User: A tryptophan on a helix, with arginines and a lysine close by, marks this site on a bacterial GIY-YIG domain-containing protein. How does my antibody Fv meet it?

Target: MENWFVYIIRCYDNSLYTGSTNNVIRRWNQHKRGEGAKYLKANMPKEMVYVEHCDSRSFACKREYEIKQFSKKKKEALIRFNNA

Starting design: VH: QVQLVESGGGVVRPGRSLRLSCAASGFTFSSHAMNWVRQAPGKGLEWVAYIYYKGGNTYYRDSVKGRFTISRDDSKNTLYLQMNSLRTEDTAVYYCARVPYWDEDDEYDTDAMDVWGLGTTVTVSS VL: DIVMTQSPLSLSVTPGEPASISCRSSQSVRLLLGATLLDWYLQKPGHSPQLLIYLLSNRYSGVPDRFSGSGSGTEYTLKISRVEAEDVGVYYCMQNLRFPYTFGQGTKLEIK

Predicted starting complex, target first:
């Protein structure tokens, strides 16, 4: 079993970025350092506001794609329930 | 032996410039992110600037943005800090500090500073 | 900016006795799922700083096991189980969750 995660990062301009990884610490630091996603090079990451565990890379990729299709309002709703 | 040695410090008047160098030896410099950290006389540590190894992305504390430029020359194993428009509050010992290399299998990919230089003193006084 | 506040600022300890140094952050330095991006550094008199602890609780190579780090919420603690003369110096916590990286103001450890 591999541990994969889908995450949402809030940027300083309040926009949201969705991604997936098998190493949350590494991926956060990559984005922070400007090594990561193109979007986050232009929109500085502020905080990782959502993390969801997936049992495999395949499940994480599918979930990432699903969340990427959400409106910002729906992503915000997902984030609000993260710490219920 | 892993070593970092800073140079280029000195005594200057406000508004002048200095360029600090940090010579690296004993490790693959091009694989490590680097920091400058300073310490004013009798004071604590203060992070100044960061440069990543891939693409050379740079980050600064607000009080030095627009005045200081961190850069690196991997062919010379050397880190630099160009300090323009110096102010008395920039008076400090300046350290370069290395971030460890973390391979792909490590769970711990952080910006801890595992190797520090000896420091070079910058004094800005009128 | 994330402000790091240390207490006490100065500490005198009898050799062989324990010591505890606290660090508080103005906002959490914890990434979701429990990783806390908090380091501890020691600067011995007349020397450059050295890394002791990274990611809250991981001892850097060569650091004696009498040093340990822990924390919860926005409070973090460095403990020395039995202080030795070589432990004298100034201890700094630092967060590297996000730029700008910030240090605490330092805690000076002295021997009684």
């Amino acid at each position: 079993m591999e541990n994969w995660f889908v995450y949402i990062i809030r940027c300083y301009d309040n926009s949201l970025y969705t991604g997936s990884t098998n190493n949350v610490i590494r991926r956060w630091n990559q984005h922070k350092r400007g090594e990561g996603a193109k979007y986050l090079k232009a929109n500085m990451p502020k905080e990782m506001v959502y993390v969801e565990h997936c049992d495999s890379r395949s499940f994480a990729c599918k979930r990432e794609y699903e969340i990427k299709q959400f409106s910002k309002k729906k992503k915000e709703a997902l984030i609000r329930f993260n710490n219920a | 032996q892993v070593q970092l040695v800073e140079s280029g410090g000195g005594v200057v008047r406000p508004g002048r410039s200095l360029r600090l160098s940090c010579a690296a030896s004993g490790f693959t410099f091009s694989s490590h992110a680097m920091n400058w950290v300073r310490q004013a006389p009798g004071k604590g540590l203060e992070w100044v600037a960061y440069i990543y190894y891939k693409g050379g992305n740079t980050y600064y504390r607000d009080s030095v943005k627009g005045r200081f430029t961190i850069s690196r020359d991997d062919s010379k194993n050397t880190l630099y800090l160009q300090m323009n428009s110096l102010r008395t509050e920039d008076t400090a010992v300046y350290y370069c500090a290395r971030v460890p290399y973390w391979d792909e299998d490590d769970e711990y990919d952080t910006d801890a500073m595992d190797v520090w230089g000896l420091g070079t003193t910058v004094t800005v006084s009128s | 900016d994330i402000v790091m506040t240390q207490s006490p600022l100065s500490l005198s300890v009898t050799p062989g006795e324990p010591a505890s140094i606290s660090c508080r952050s103005s906002q959490s330095v914890r990434l979701l799922l429990g990783a806390t991006l908090l380091d501890w550094y020691l600067q011995k008199p007349g020397h450059s700083p050295q890394l002791l602890i990274y990611l809250l609780s991981n001892r850097y190579s060569g650091v004696p096991d009498r040093f340990s780090g822990s924390g919860s919420g926005t409070e973090y603690t460095l403990k020395i189980s039995r202080v030795e003369a070589e432990d004298v110096g100034v201890y700094y916590c630092m967060q590297n969750l996000r730029f700008p990286y910030t240090f605490g103001q330092g805690t000076k450890l002295e021997i009684k």

Advisor: The structures are predictions, and every change in binding is a model's assessment of them rather than a measurement. Numbering is sequential along each chain; antibody residues are marked heavy or light, and unmarked residues are the target's.

That tryptophan, W28, lies against light L31 and L97, while the first light-chain loop also covers V24, I25 and the strand from M48 to V51. Heavy D109 forms salt bridges with R26 and R33, and heavy D111 with K32 and R33. Heavy Y50, Y52 and Y59 surround R33.

User: What about heavy G55→T/light Y101→F? The glycine has no stable contact, and the tyrosine lies against K32 and hydrogen-bonds to it.

Advisor: This variant far outperforms the start in silico, and both edits carry forward. The phenylalanine stays against K32 without the hydrogen bond, and the threonine grazes R33, G34 and E35. The tyrosine hydroxyl seems dispensable, but these contacts neither explain the gain nor show which edit supplies it.

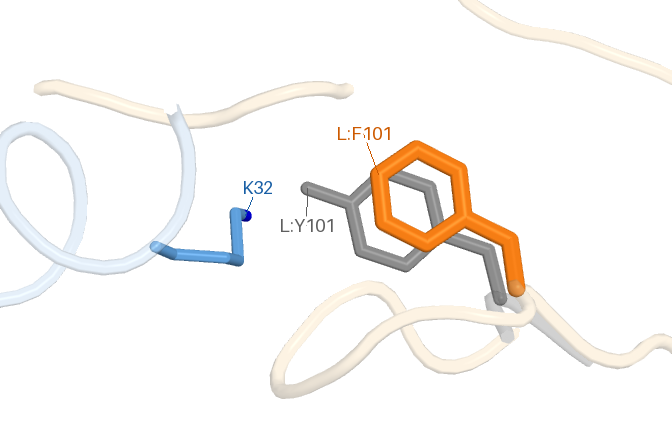
Light Y101→F beside K32, with the old side chain gray, the new one orange and the target blue. Dashes in these pictures mark polar contacts in a single prediction; some don't hold up in repeat predictions, and the text doesn't count them.

User: And heavy Y59→D/light F99→D? The tyrosine rests on R33 and hydrogen-bonds to the backbone of K32 and R33; the phenylalanine covers K32.

Advisor: The pair is expected to hurt greatly and is dropped. The complex cannot be placed reliably, so its contacts are unknown. Aromatic rings suit the long hydrocarbon stems of lysine and arginine, and opposite charge may be a poor substitute.

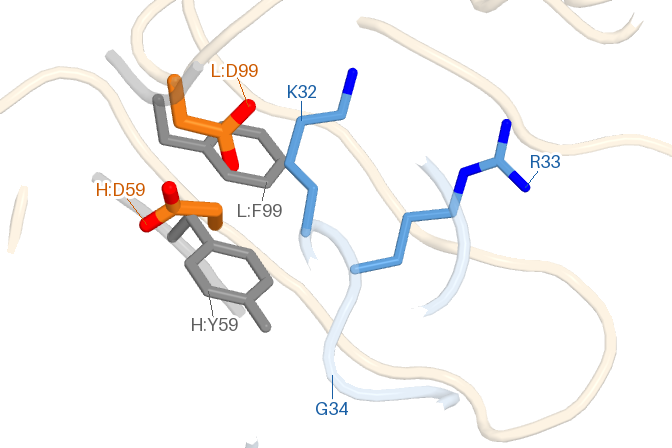
Heavy Y59→D/light F99→D with target K32, R33 and G34.

User: Heavy T55 only brushes R33, G34 and E35. What does heavy T55→Q do?

Advisor: Predicted binding is about level, so threonine stays. Glutamine skims G34, E35 and K41, while heavy N57 and Y59 gain hydrogen bonds to the G34 backbone. This peripheral position appears to accept either polar side chain.

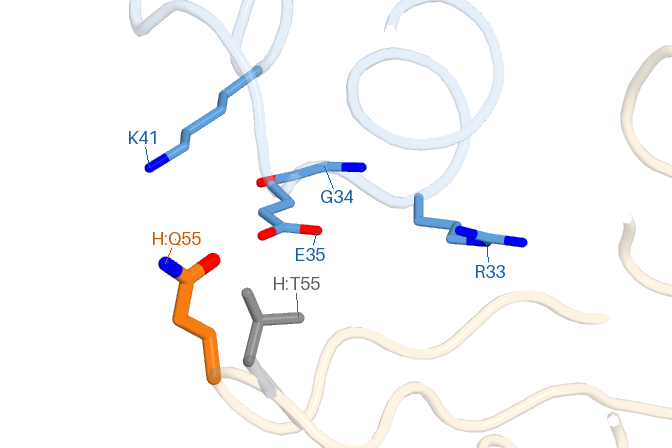
Heavy T55→Q with target R33, G34, E35 and K41.

User: How about light A35→F/light R98→F? The alanine touches I25, and the arginine hydrogen-bonds to the K46 backbone.

Advisor: In silico, it badly underperforms the best design so far. Light F35 contacts V24 and I25, and light F98 lies against W28 and K46 without the backbone bond. Losing that bond or crowding the alanine's space could be responsible.

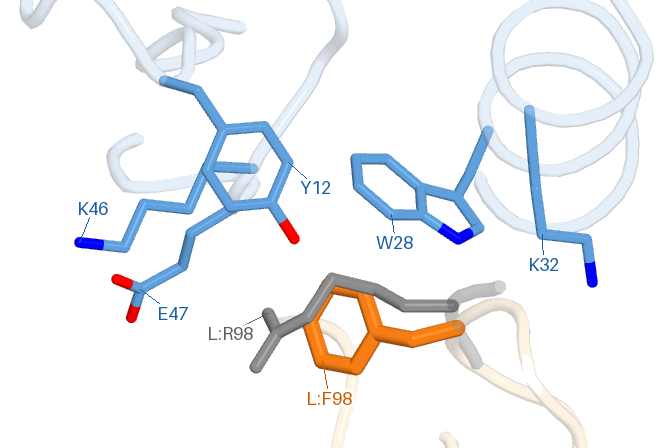
Light R98→F with target Y12, W28, K32, K46 and E47.

User: Consider heavy D109→E/light F99→L. The aspartate now rests against R26, bonds to N29 through its backbone and pairs with R33; the phenylalanine covers K32.

Advisor: Together they are expected to hurt severely. No dependable arrangement of the complex emerges, so contacts cannot say whether the longer acid or the missing ring matters more.

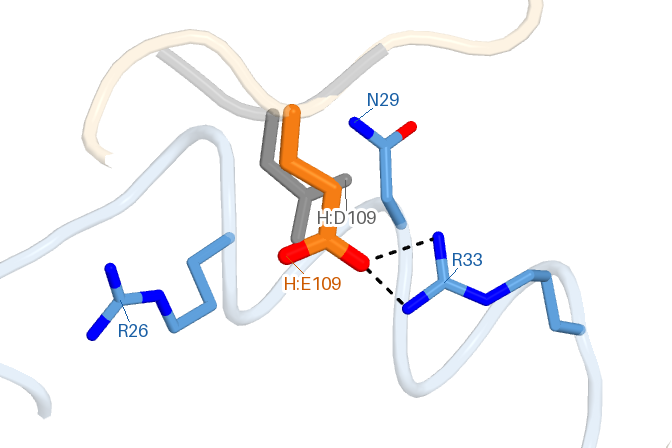
Heavy D109→E with target R26, N29 and R33.

User: What of heavy D106→Q/heavy D109→M? The former grazes N23 and R26, and the latter has those same contacts with R26, N29 and R33.

Advisor: This variant underperforms in silico. Glutamine only brushes N23, while methionine keeps the R26 contact and backbone bond to N29 but loses the R33 salt bridge. Removing acids beside a basic helix is a plausible cost, though the edits are not separated.

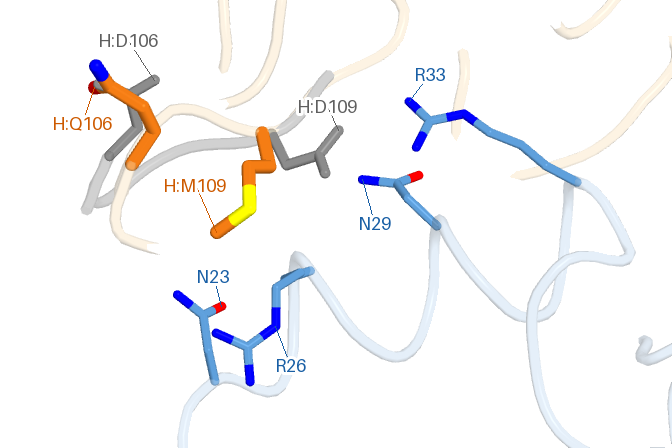
Heavy D106→Q/heavy D109→M with target N23, R26, N29 and R33.

User: And heavy K54→D/light L97→I? The lysine forms a salt bridge with E35; the leucine touches W28 and bonds to it through its backbone.

Advisor: Computed binding hardly moves, and neither edit is kept. Isoleucine preserves the W28 interactions. Aspartate puts a like charge near E35, and heavy Y52 loses its hydrogen bond there, but new bonds from heavy T55 to E35 and heavy N57 to the G34 backbone may compensate.

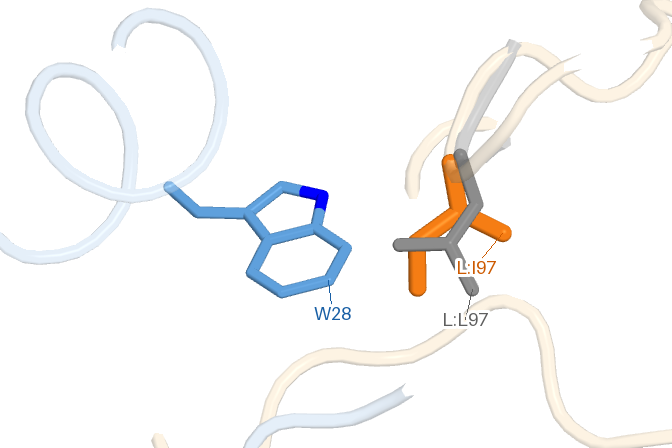
Light L97→I with target W28.

User: What happens with heavy E104→Q/light F99→Q? The glutamate's backbone bonds to R26, and the phenylalanine lies on K32.

Advisor: It underperforms by a wide margin in silico. The backbone bond survives, but light Q99 merely skims Y12 and K32. Lost ring packing is a likely contributor, although removing negative charge near R26 could also matter.

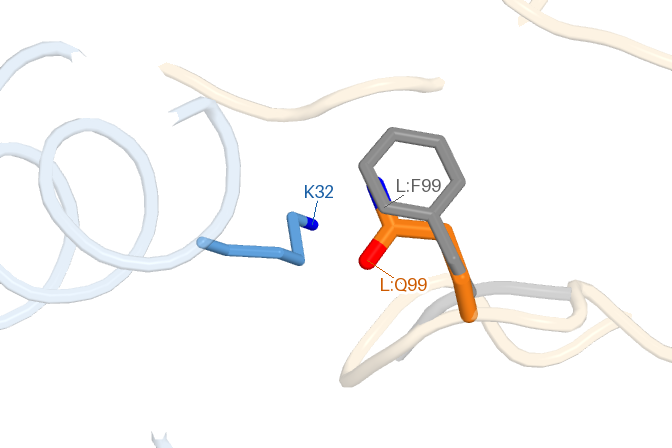
Light F99→Q with target K32.

User: What about light R98→Y alone, replacing the arginine that bonds to the K46 backbone?

Advisor: That edit is expected to hurt. Tyrosine settles against W28, and the K46 bond disappears. As with phenylalanine here, ring packing seems not to repay the loss of arginine's long, flexible hydrogen-bond donor.

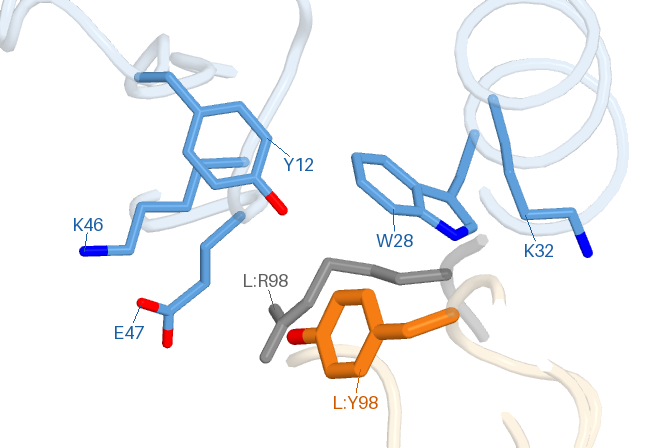
Light R98→Y with target Y12, W28, K32, K46 and E47.

User: And heavy D109→E by itself, where aspartate meets R26, N29 and R33?

Advisor: Alone, it is expected to hurt greatly. Glutamate retains those interactions and even adds a salt bridge with R26, so the contacts do not explain the result. Perhaps its extra methylene strains a closely fitted loop.

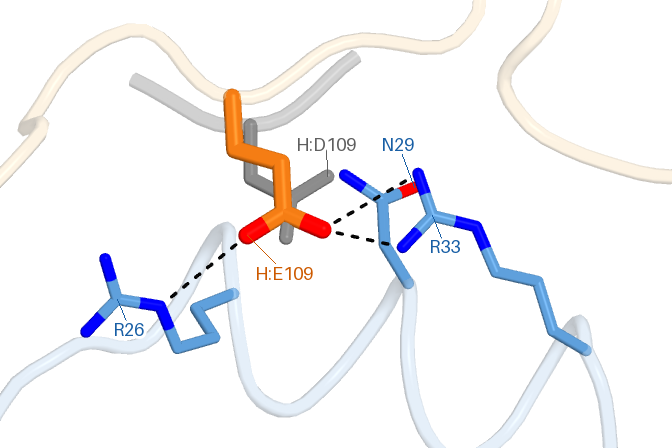
Heavy D109→E beside target R26, N29 and R33.

User: How does light L37→H/light R98→W fare? The leucine brushes W28 and N29, and the arginine reaches the K46 backbone.

Advisor: It heavily underperforms the best design so far in silico. Histidine hydrogen-bonds to N29, and tryptophan spreads across W28, H31, K32, M44 and P45. The missing K46 bond is again a suspect, though histidine may share the blame.

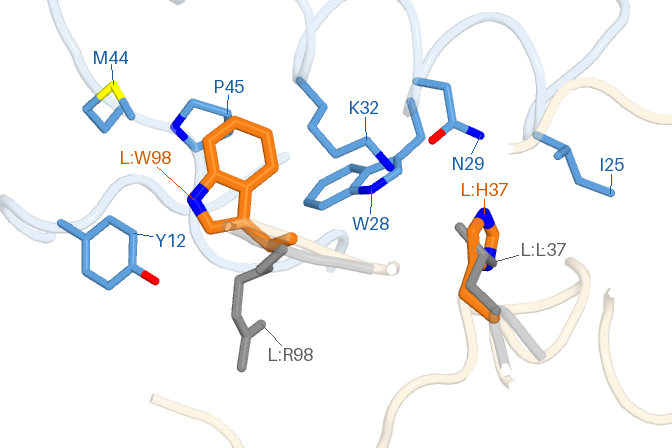
Light L37→H/light R98→W with target Y12, I25, W28, N29, K32, M44 and P45.

User: Light L32 lies along V49, Y50 and V51. What does light L32→P do?

Advisor: Proline is expected to help, and it joins the best design so far. It contacts M48, Y50 and V51, and neighbouring light L31 regains an M48 contact lost in the first variant. Because proline restricts the backbone, it may hold this loop in a shape that suits the hydrophobic strand.

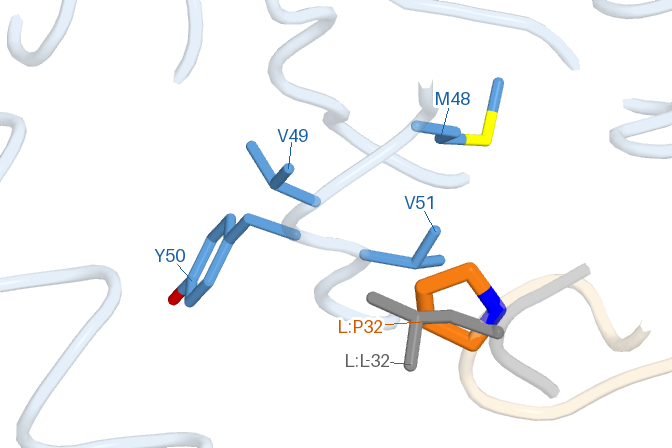
Light L32→P with target M48, V49, Y50 and V51.

User: From there, what about heavy D109→E/light P32→W? The aspartate meets R26, N29 and R33, and the proline M48, Y50 and V51.

Advisor: The variant sharply underperforms in silico. Glutamate keeps the aspartate's contacts, tryptophan lies against F5, V24 and V51, and light L33 loses V51. Since glutamate alone carries a large predicted penalty, tryptophan's share is unclear.

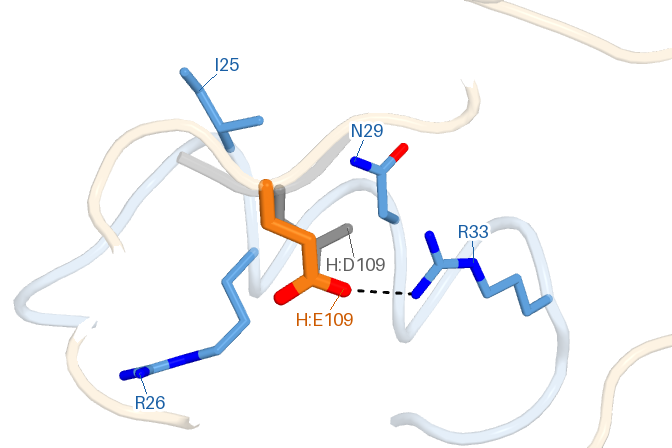
Heavy D109→E with target I25, R26, N29 and R33.

User: And heavy D105→Y/heavy T110→S? The aspartate just reaches R26, and the threonine grazes N29 and R33.

Advisor: This outperforms the best design so far in silico, so both edits carry forward. Tyrosine finds no lasting contact, and serine still only grazes N29 and R33. However, heavy D109 gains packing and a further hydrogen bond with N29, possibly because a smaller neighbour lets it settle closer.

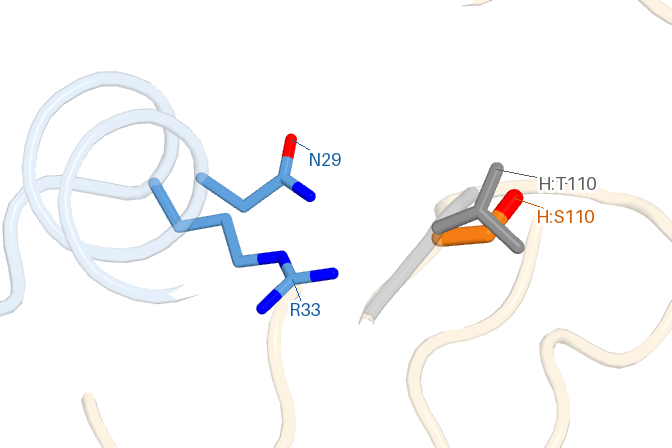
Heavy T110→S with target N29 and R33.

User: What about heavy D109→E/light P32→L? The aspartate has that closer N29 contact alongside R26 and R33, and the proline now touches M48 and V51.

Advisor: These edits are expected to hurt a great deal. Glutamate forms salt bridges with R26 and R33 but loses N29, while leucine returns to V49, Y50 and V51. Both may contribute, since the single-edit comparisons favor aspartate and proline.

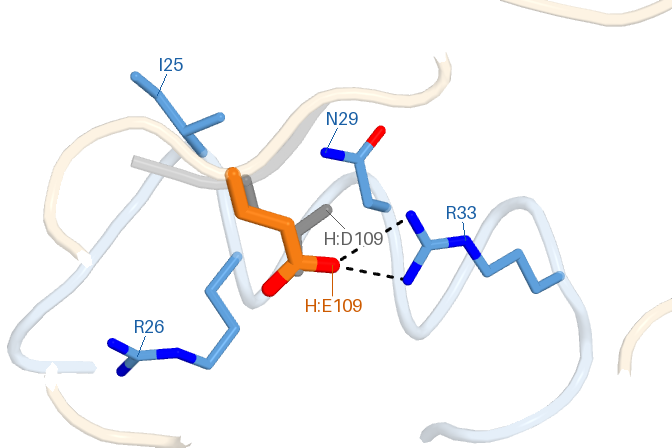
Heavy D109→E among target I25, R26, N29 and R33.

User: How about light L31→V/light F99→D? The leucine spans V24, I25, W28 and M48, and the phenylalanine covers K32.

Advisor: In silico, the pair underperforms. The shorter valine reaches only V24 and W28, and aspartate leaves K32 to brush Y12. Thinner hydrophobic packing at either position could account for it.

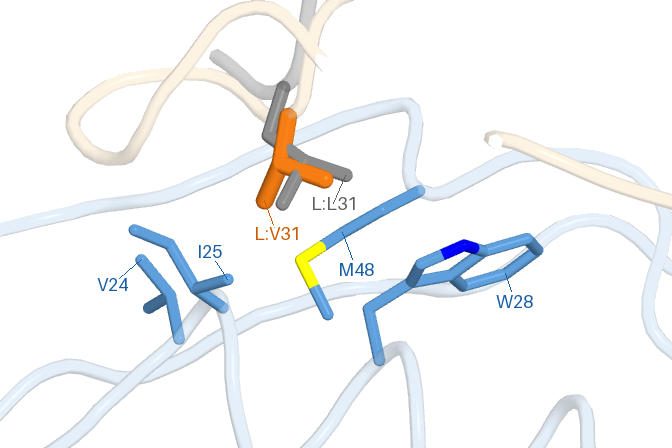
Light L31→V with target V24, I25, W28 and M48.

User: What does heavy Y105→D do, given that the tyrosine has no stable target contact?

Advisor: Predicted binding is essentially unchanged, and tyrosine stays. The restored aspartate has no stable contact either. This reversal points to heavy T110→S as the source of the earlier pair's gain.

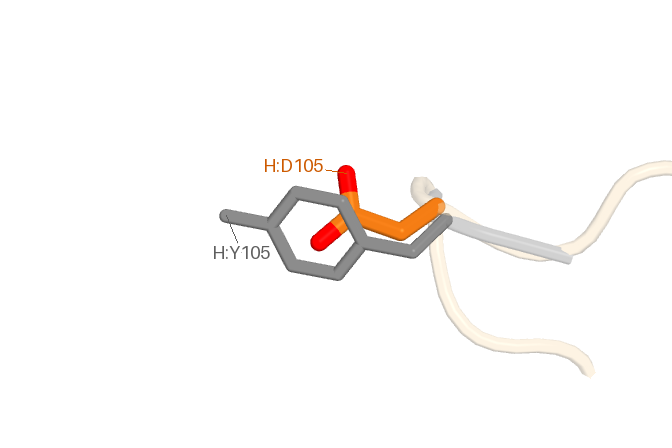
Heavy Y105→D, with no target residue near enough to be drawn.

User: Which design comes out best overall?

Advisor: It carries heavy G55→T/D105→Y/T110→S and light L32→P/Y101→F. It far outperforms the start in silico, and its interface is predicted with confidence.

Its sequence: VH: QVQLVESGGGVVRPGRSLRLSCAASGFTFSSHAMNWVRQAPGKGLEWVAYIYYKTGNTYYRDSVKGRFTISRDDSKNTLYLQMNSLRTEDTAVYYCARVPYWDEYDEYDSDAMDVWGLGTTVTVSS VL: DIVMTQSPLSLSVTPGEPASISCRSSQSVRLPLGATLLDWYLQKPGHSPQLLIYLLSNRYSGVPDRFSGSGSGTEYTLKISRVEAEDVGVYYCMQNLRFPFTFGQGTKLEIK

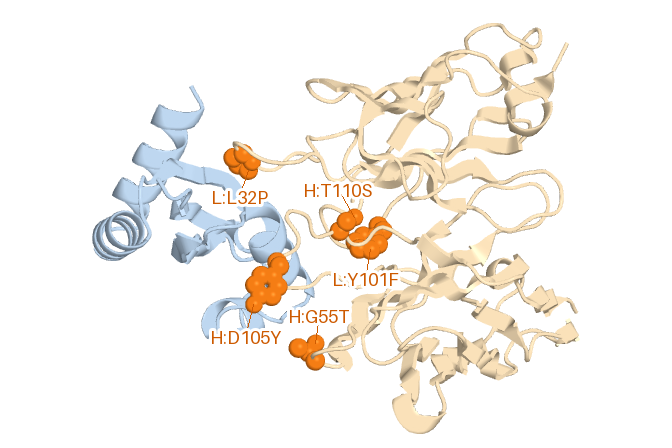
The whole final complex, with the target pale blue, the antibody pale orange and side chains that differ from the start as orange spheres.

User: So what does this target want from a binder?

Advisor: At the basic helix, the predictions favor short acids and aromatic cover. Heavy D109 fits among R26, N29 and R33, preferably with a small serine at heavy 110, and heavy D111, never varied, pairs with K32 and R33. Heavy Y50, Y52 and Y59 enclose R33, while light F99 and F101 flank K32, though the evidence for keeping rings comes only from combined edits.

On the hydrophobic patch, they favor leucine at light 31 across V24, I25, W28 and M48, proline at light 32 against the strand, and leucine or isoleucine at light 97 beside W28. Arginine at light 98 is preferred for reaching the K46 backbone. Heavy 55 and 105 tolerate the alternatives tried against their final residues.

The predictions argue against lengthening heavy D109, even with its charge preserved, against placing an aromatic at light 98, and against trading the rings at heavy 59 and light 99 for acids simply because the target nearby is positive.